Student: The target is a bacterial GRAM domain-containing protein: MKIDLAPNEKLLREGAANLQRGLETVGGRLVLTDSRLVFSSHAFNVRTGTTDIPLSAVQSVRPCWTRFLGLFPLMPNSLAVATESGDHRFVLSGRSAWADAIGSAVSRLRA

The starting minibinder is: NEEEEASERVLSKDDIKVIKRAASIAQEEYAKGPVTEETIYKILEELTEENPGAKISKNTARRFVDIMMVIFEN

Tutor: All structures and binding effects here are computed predictions, not laboratory measurements.

Student: What does p.Arg9Lys/p.Ile19Val do to the binder's predicted affinity?

Tutor: Nothing meaningful; modelled affinity holds steady. Binder Arg9 rests against target Leu23, whereas lysine only grazes Leu23 and Leu71. Valine at 19, in helix 2, keeps isoleucine's contacts with target Phe68 and Phe72, so a slightly smaller hydrophobic side chain seems adequate. The starting design remains the current lead.

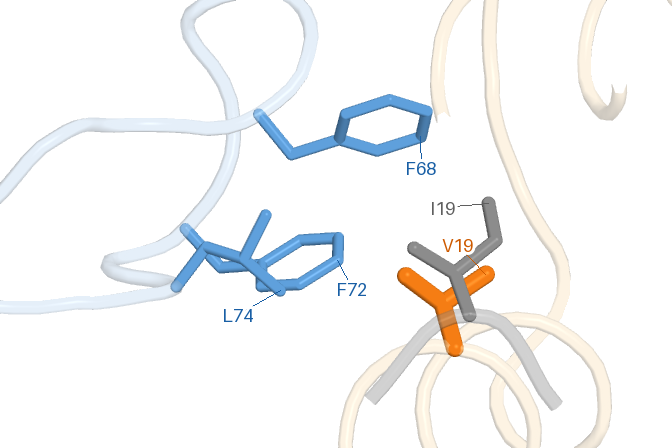
Binder p.Ile19Val beside target Phe68, Phe72 and Leu74, with the old side chain gray, the new one orange and target residues blue. The close-ups each come from a single predicted structure, whose polar contacts are dashed; some don't hold up in repeat predictions, and the text doesn't count them.

Student: Does predicted binding survive p.Gln27Lys/p.Phe64Trp intact?

Tutor: No, it weakens in the model. In the current lead, Gln27 touches target Met75, and Phe64, in helix 4, lies against target Phe68 and Leu74. The variant has no reliable placement on the target. Tryptophan's larger ring may crowd that hydrophobic patch, but this trial cannot separate the two changes.

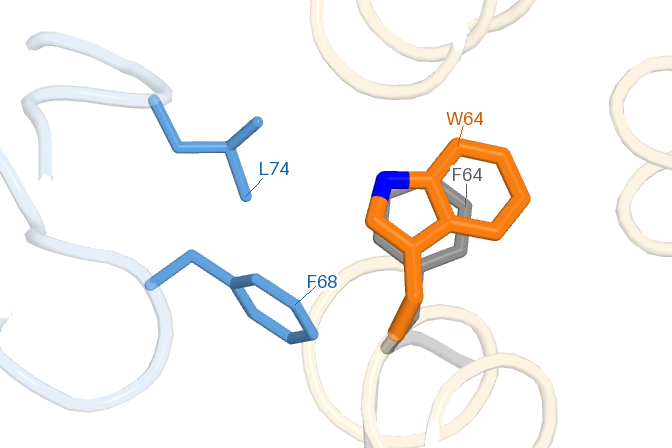
Binder p.Phe64Trp with target Phe68 and Leu74.

Student: Is p.Ile19Ser/p.Val70Leu deleterious to predicted binding?

Tutor: Yes, it is predicted to be deleterious, and the binding arrangement becomes uncertain. Serine puts a small polar group where Ile19 covers two target phenylalanines. Leucine needs more room than Val70, which sits against the target's strand residues Ala17 and Val91. Either could be responsible.

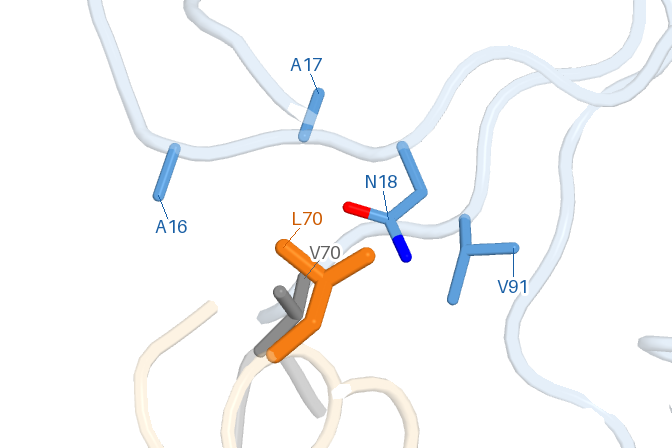
Binder p.Val70Leu laid onto the earlier design's pose, near target Ala16, Ala17, Asn18 and Val91.

Student: Can I order p.Gln27Val/p.Met68Trp without worrying about losing binding?

Tutor: No, binding is expected to drop. Binder Gln27 and Met68 both meet target Met75 with flexible side chains. Short, branched valine and rigid, bulky tryptophan may fit it less well, though no dependable complex emerges to show this.

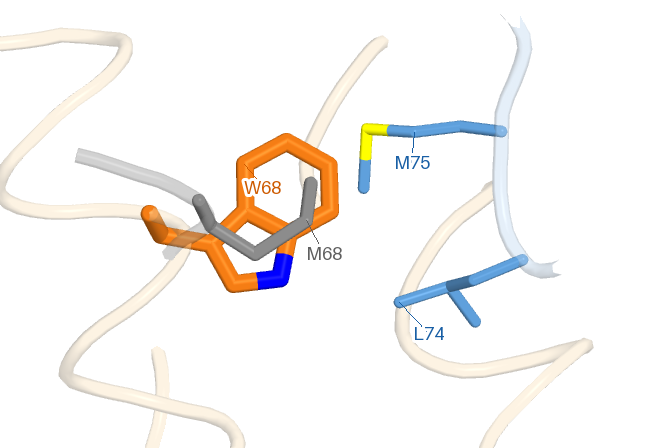
Binder p.Met68Trp beside target Leu74 and Met75.

Student: What does p.Gln27Lys/p.Arg63Lys do to predicted affinity?

Tutor: It raises predicted affinity, and this becomes the current lead. Lys27 still touches target Met75, and Lys63 lies along target Phe68 and Leu69 as arginine did; lysine's hydrocarbon stem suits such nonpolar neighbors. Binder Arg9 loses target Leu23, so the contacts don't explain the gain. Since Lys27 is tolerated here, Trp64 looks the likelier culprit in the earlier pairing.

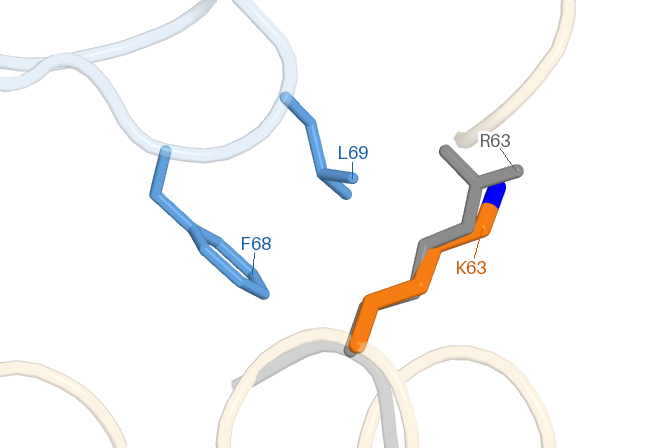
Binder p.Arg63Lys with target Phe68 and Leu69.

Student: Does predicted binding survive p.Arg9Lys/p.Ile16Tyr intact?

Tutor: No, modelled binding weakens sharply, with no trustworthy pose. Binder Arg9 only brushes target Leu71, while Ile16 presses on target Phe72. Lys9 was tolerated before, so I suspect the tyrosine, whose large ring and hydroxyl may not fit where compact isoleucine does.

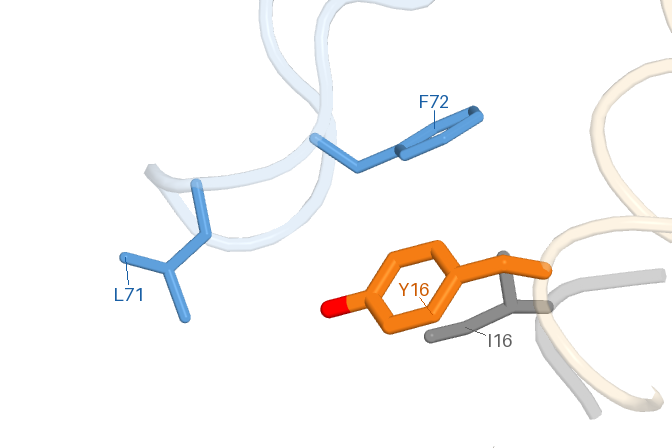
Binder p.Ile16Tyr near target Leu71 and Phe72.

Student: Is p.Glu8Ala/p.Val70Thr deleterious to predicted binding?

Tutor: No; the model finds it advantageous, and both changes join the current lead. Binder position 8 has no persistent target contact either way. Thr70 keeps valine's branched shape and its contacts with target Ala17 and Val91, while binder Ile67 gains target Asn18. A hydroxyl may suit this partly polar edge, though alanine's preference for helices could also contribute.

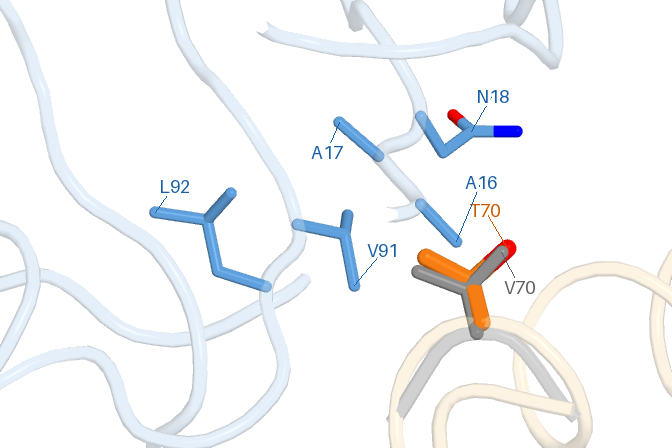
Binder p.Val70Thr among target Ala16, Ala17, Asn18, Val91 and Leu92.

Student: Can I order p.Lys20Ala/p.Lys63Ser/p.Ile67Phe/p.Glu73Gln without worrying about losing binding?

Tutor: No, predicted binding drops steeply, and the binder finds no convincing position. Shortening Lys20 and Lys63 probably uncovers target Phe72, Phe68 and Leu69. Phenylalanine adds bulk where Ile67 meets target Asn18 and Val91, and glutamine removes the charge from Glu73, beside target Ser93. No single change can be blamed.

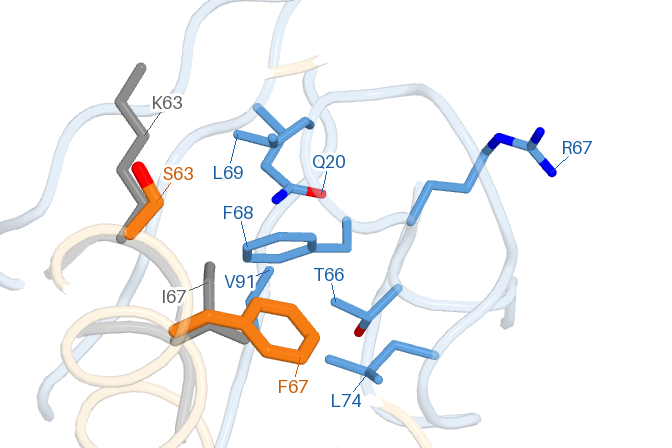
Binder p.Ile67Phe/p.Lys63Ser laid onto the earlier design's pose, near target Thr66, Phe68, Leu69 and Val91.

Student: What does p.Asn1Ser/p.Lys20Arg/p.Glu73Gly do to predicted affinity?

Tutor: Predicted affinity rises, making this the current lead. Arg20 keeps lysine's contact with target Phe72 and adds a hydrogen bond to the backbone of target Pro73, a plausible benefit of its longer reach and extra donors. Gly73 gives up target Ser93, while the binder's own Phe72 gains target Met75. Position 1 stays out of steady contact.

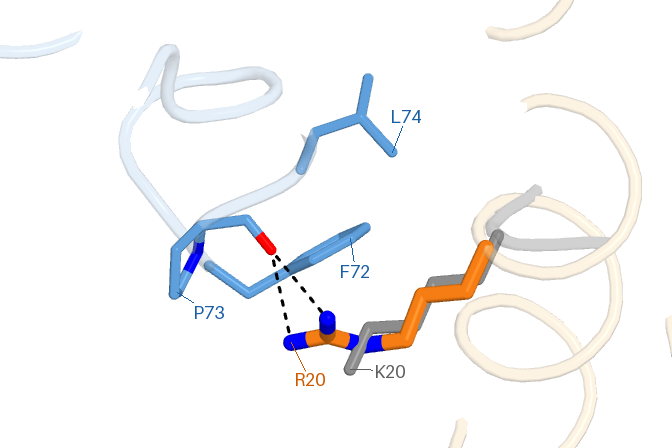
Binder p.Lys20Arg with target Phe72, Pro73 and Leu74.

Student: Does predicted binding survive p.Arg9Leu/p.Arg20Gln intact?

Tutor: No, it is predicted to weaken. Neither residue at binder position 9 holds a target contact. Gln20 still touches target Phe72 but loses the Pro73 hydrogen bond, perhaps being too short. Binder Ile67 also shifts from target Asn18 and Val91 to Phe68. This supports a role for Arg20 without isolating it.

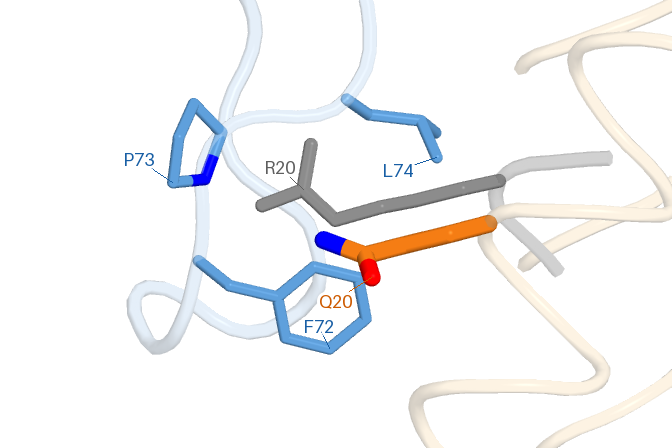
Binder p.Arg20Gln with target Phe72, Pro73 and Leu74.

Student: Is p.Arg9Trp/p.Leu11Tyr/p.Ala23Ile/p.Ile71Trp deleterious to predicted binding?

Tutor: Yes, severely so in the prediction, which offers no credible pose. Apart from position 9, these are established contacts. Binder Leu11 meets target Phe68 and Leu71, and Ala23 meets Leu74 and Met75. Binder Ile71 touches target Met75, Asn77 and Val91 and makes a backbone hydrogen bond to Ser93. Enlarging all three probably overfills the interface.

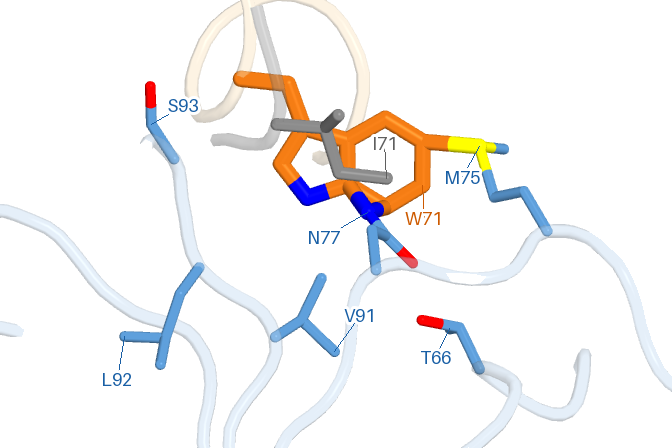
Binder p.Ile71Trp among target Met75, Asn77, Val91 and Ser93.

Student: Can I order p.Leu11Val/p.Ile16Arg/p.Ile67Asn without worrying about losing binding?

Tutor: No, expect a large loss, with the modelled pose left in doubt. Valine shortens binder Leu11's reach toward target Phe68 and Leu71. Arginine brings charge to Ile16's place on target Phe72, and asparagine puts an amide where Ile67 meets target Asn18 and Val91. Together they likely sacrifice too much hydrophobic packing.

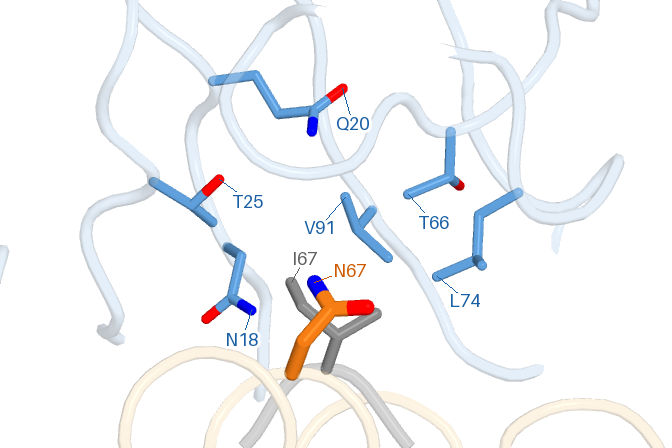
Binder p.Ile67Asn near target Asn18, Thr66, Leu74 and Val91.

Student: What does p.Ser7Ala/p.Asp15Ala/p.Lys17Ala/p.Ile40Ala do to predicted affinity?

Tutor: It goes up in the model, and all four enter the current lead. None of the original residues contacts the target consistently, and of the alanines only Ala7 does, against target Leu71. Binder Phe64 loses target Leu74, and Met68 loses Met75. The new nonpolar contact or steadier helices might help, but the contacts alone don't settle it.

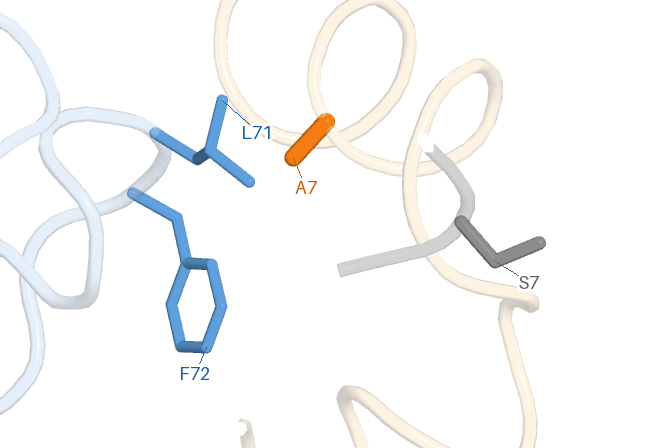
Binder p.Ser7Ala near target Leu71 and Phe72, with the old binder laid onto the new pose.

Student: Does predicted binding survive p.Glu5Ala/p.Asn59Phe intact?

Tutor: Yes, and it is predicted to improve, so this is now the current lead. Neither original residue has a lasting target contact; Ala5 has none either, and Phe59 just skims target Leu69. Elsewhere, binder Glu4 and Lys63 each gain a hydrogen bond to the backbone of target Thr25, and Glu4 also settles against Leu69. The benefit may therefore be indirect, through how helices 1 and 4 sit.

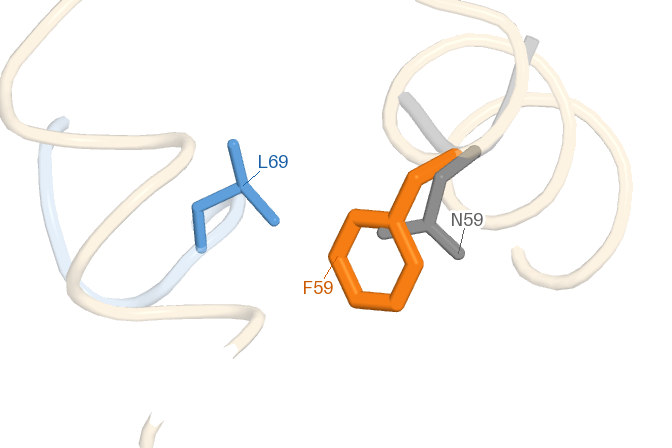
Binder p.Asn59Phe beside target Leu69.

Student: Is p.Lys27Val/p.Ile71Met deleterious to predicted binding?

Tutor: Yes, it is computed to be strongly deleterious. Val27 hardly reaches target Met75, which lysine lay against. Met71 keeps target Asn77 and Val91 and adds packing with Leu92 and Ser93, but the backbone hydrogen bond to Ser93 disappears. Touching more residues apparently doesn't compensate, though either change could drive the loss.

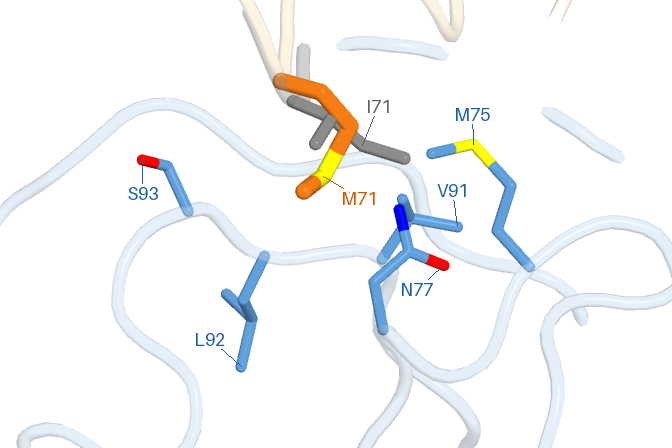
Binder p.Ile71Met among target Met75, Asn77, Val91, Leu92 and Ser93.

Student: Can I order p.Ala8His/p.Lys63Arg/p.Phe64His/p.Thr70Val without worrying about losing binding?

Tutor: No, binding is predicted to fall substantially. His8 loses the contact Ala8 now makes with target Leu71. Arg63 keeps target Phe68 and Leu69 but not the Thr25 hydrogen bond. His64 offers target Phe68 a more polar ring, and Val70 adds target Leu92 to threonine's contacts.

Binder Glu4 also loses target Thr25 and Leu69, and Ile71 its bond to Ser93, although Ala7 and Phe59 gain packing on target Leu71 and Leu69. The missing hydrogen bonds are a plausible cause, but no change is isolated.

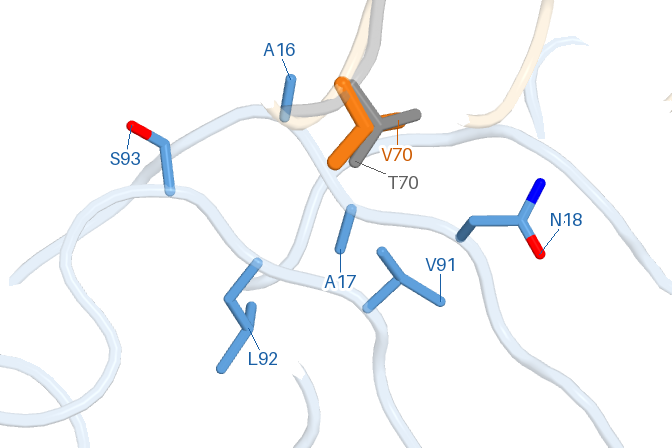
Binder p.Thr70Val among target Ala17, Asn18, Val91, Leu92 and Ser93.

Student: Which design comes out best overall?

Tutor: The one completed by p.Glu5Ala/p.Asn59Phe. It is predicted to bind far better than the start, with a confidently modelled interface: SEEEAAAARVLSKDAIAVIRRAASIAKEEYAKGPVTEETAYKILEELTEENPGAKISKFTARKFVDIMMTIFGN

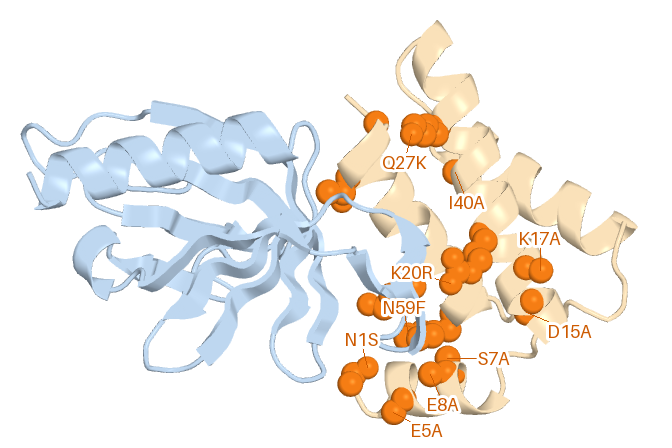
The whole final complex, with the target pale blue, the binder pale orange and side chains that differ from the start as orange spheres.

Student: What does this target want from a binder?

Tutor: The predictions favor close-fitting nonpolar cover for the target's stretch from Phe68 to Met75. Binder Leu11, Ile19, Thr60, Phe64 and Ile67 surround target Phe68, while Ile16 and Ile19 cover target Phe72. Valine appears tolerable at 19. Small alanines at binder 8 and 23 meet target Leu71 and Leu74, and binder Lys27 and Phe72 rest on Met75.

Around that core, they favor side chains that both pack and hydrogen-bond to the target's backbone: Arg20 to Pro73, and Lys63 and Glu4 to Thr25, although Glu4 sits near the like charge of target Glu24. Against target Val91 they favor branched Thr70 and Ile71, the latter keeping its backbone bond to Ser93.

They disfavor designs with bulkier rings at binder 11, 16, 64, 67, 68 or 71, polar replacements in the hydrophobic core, or shorter side chains at 20, 27 and 63. Because every trial combines changes, these preferences remain inferences.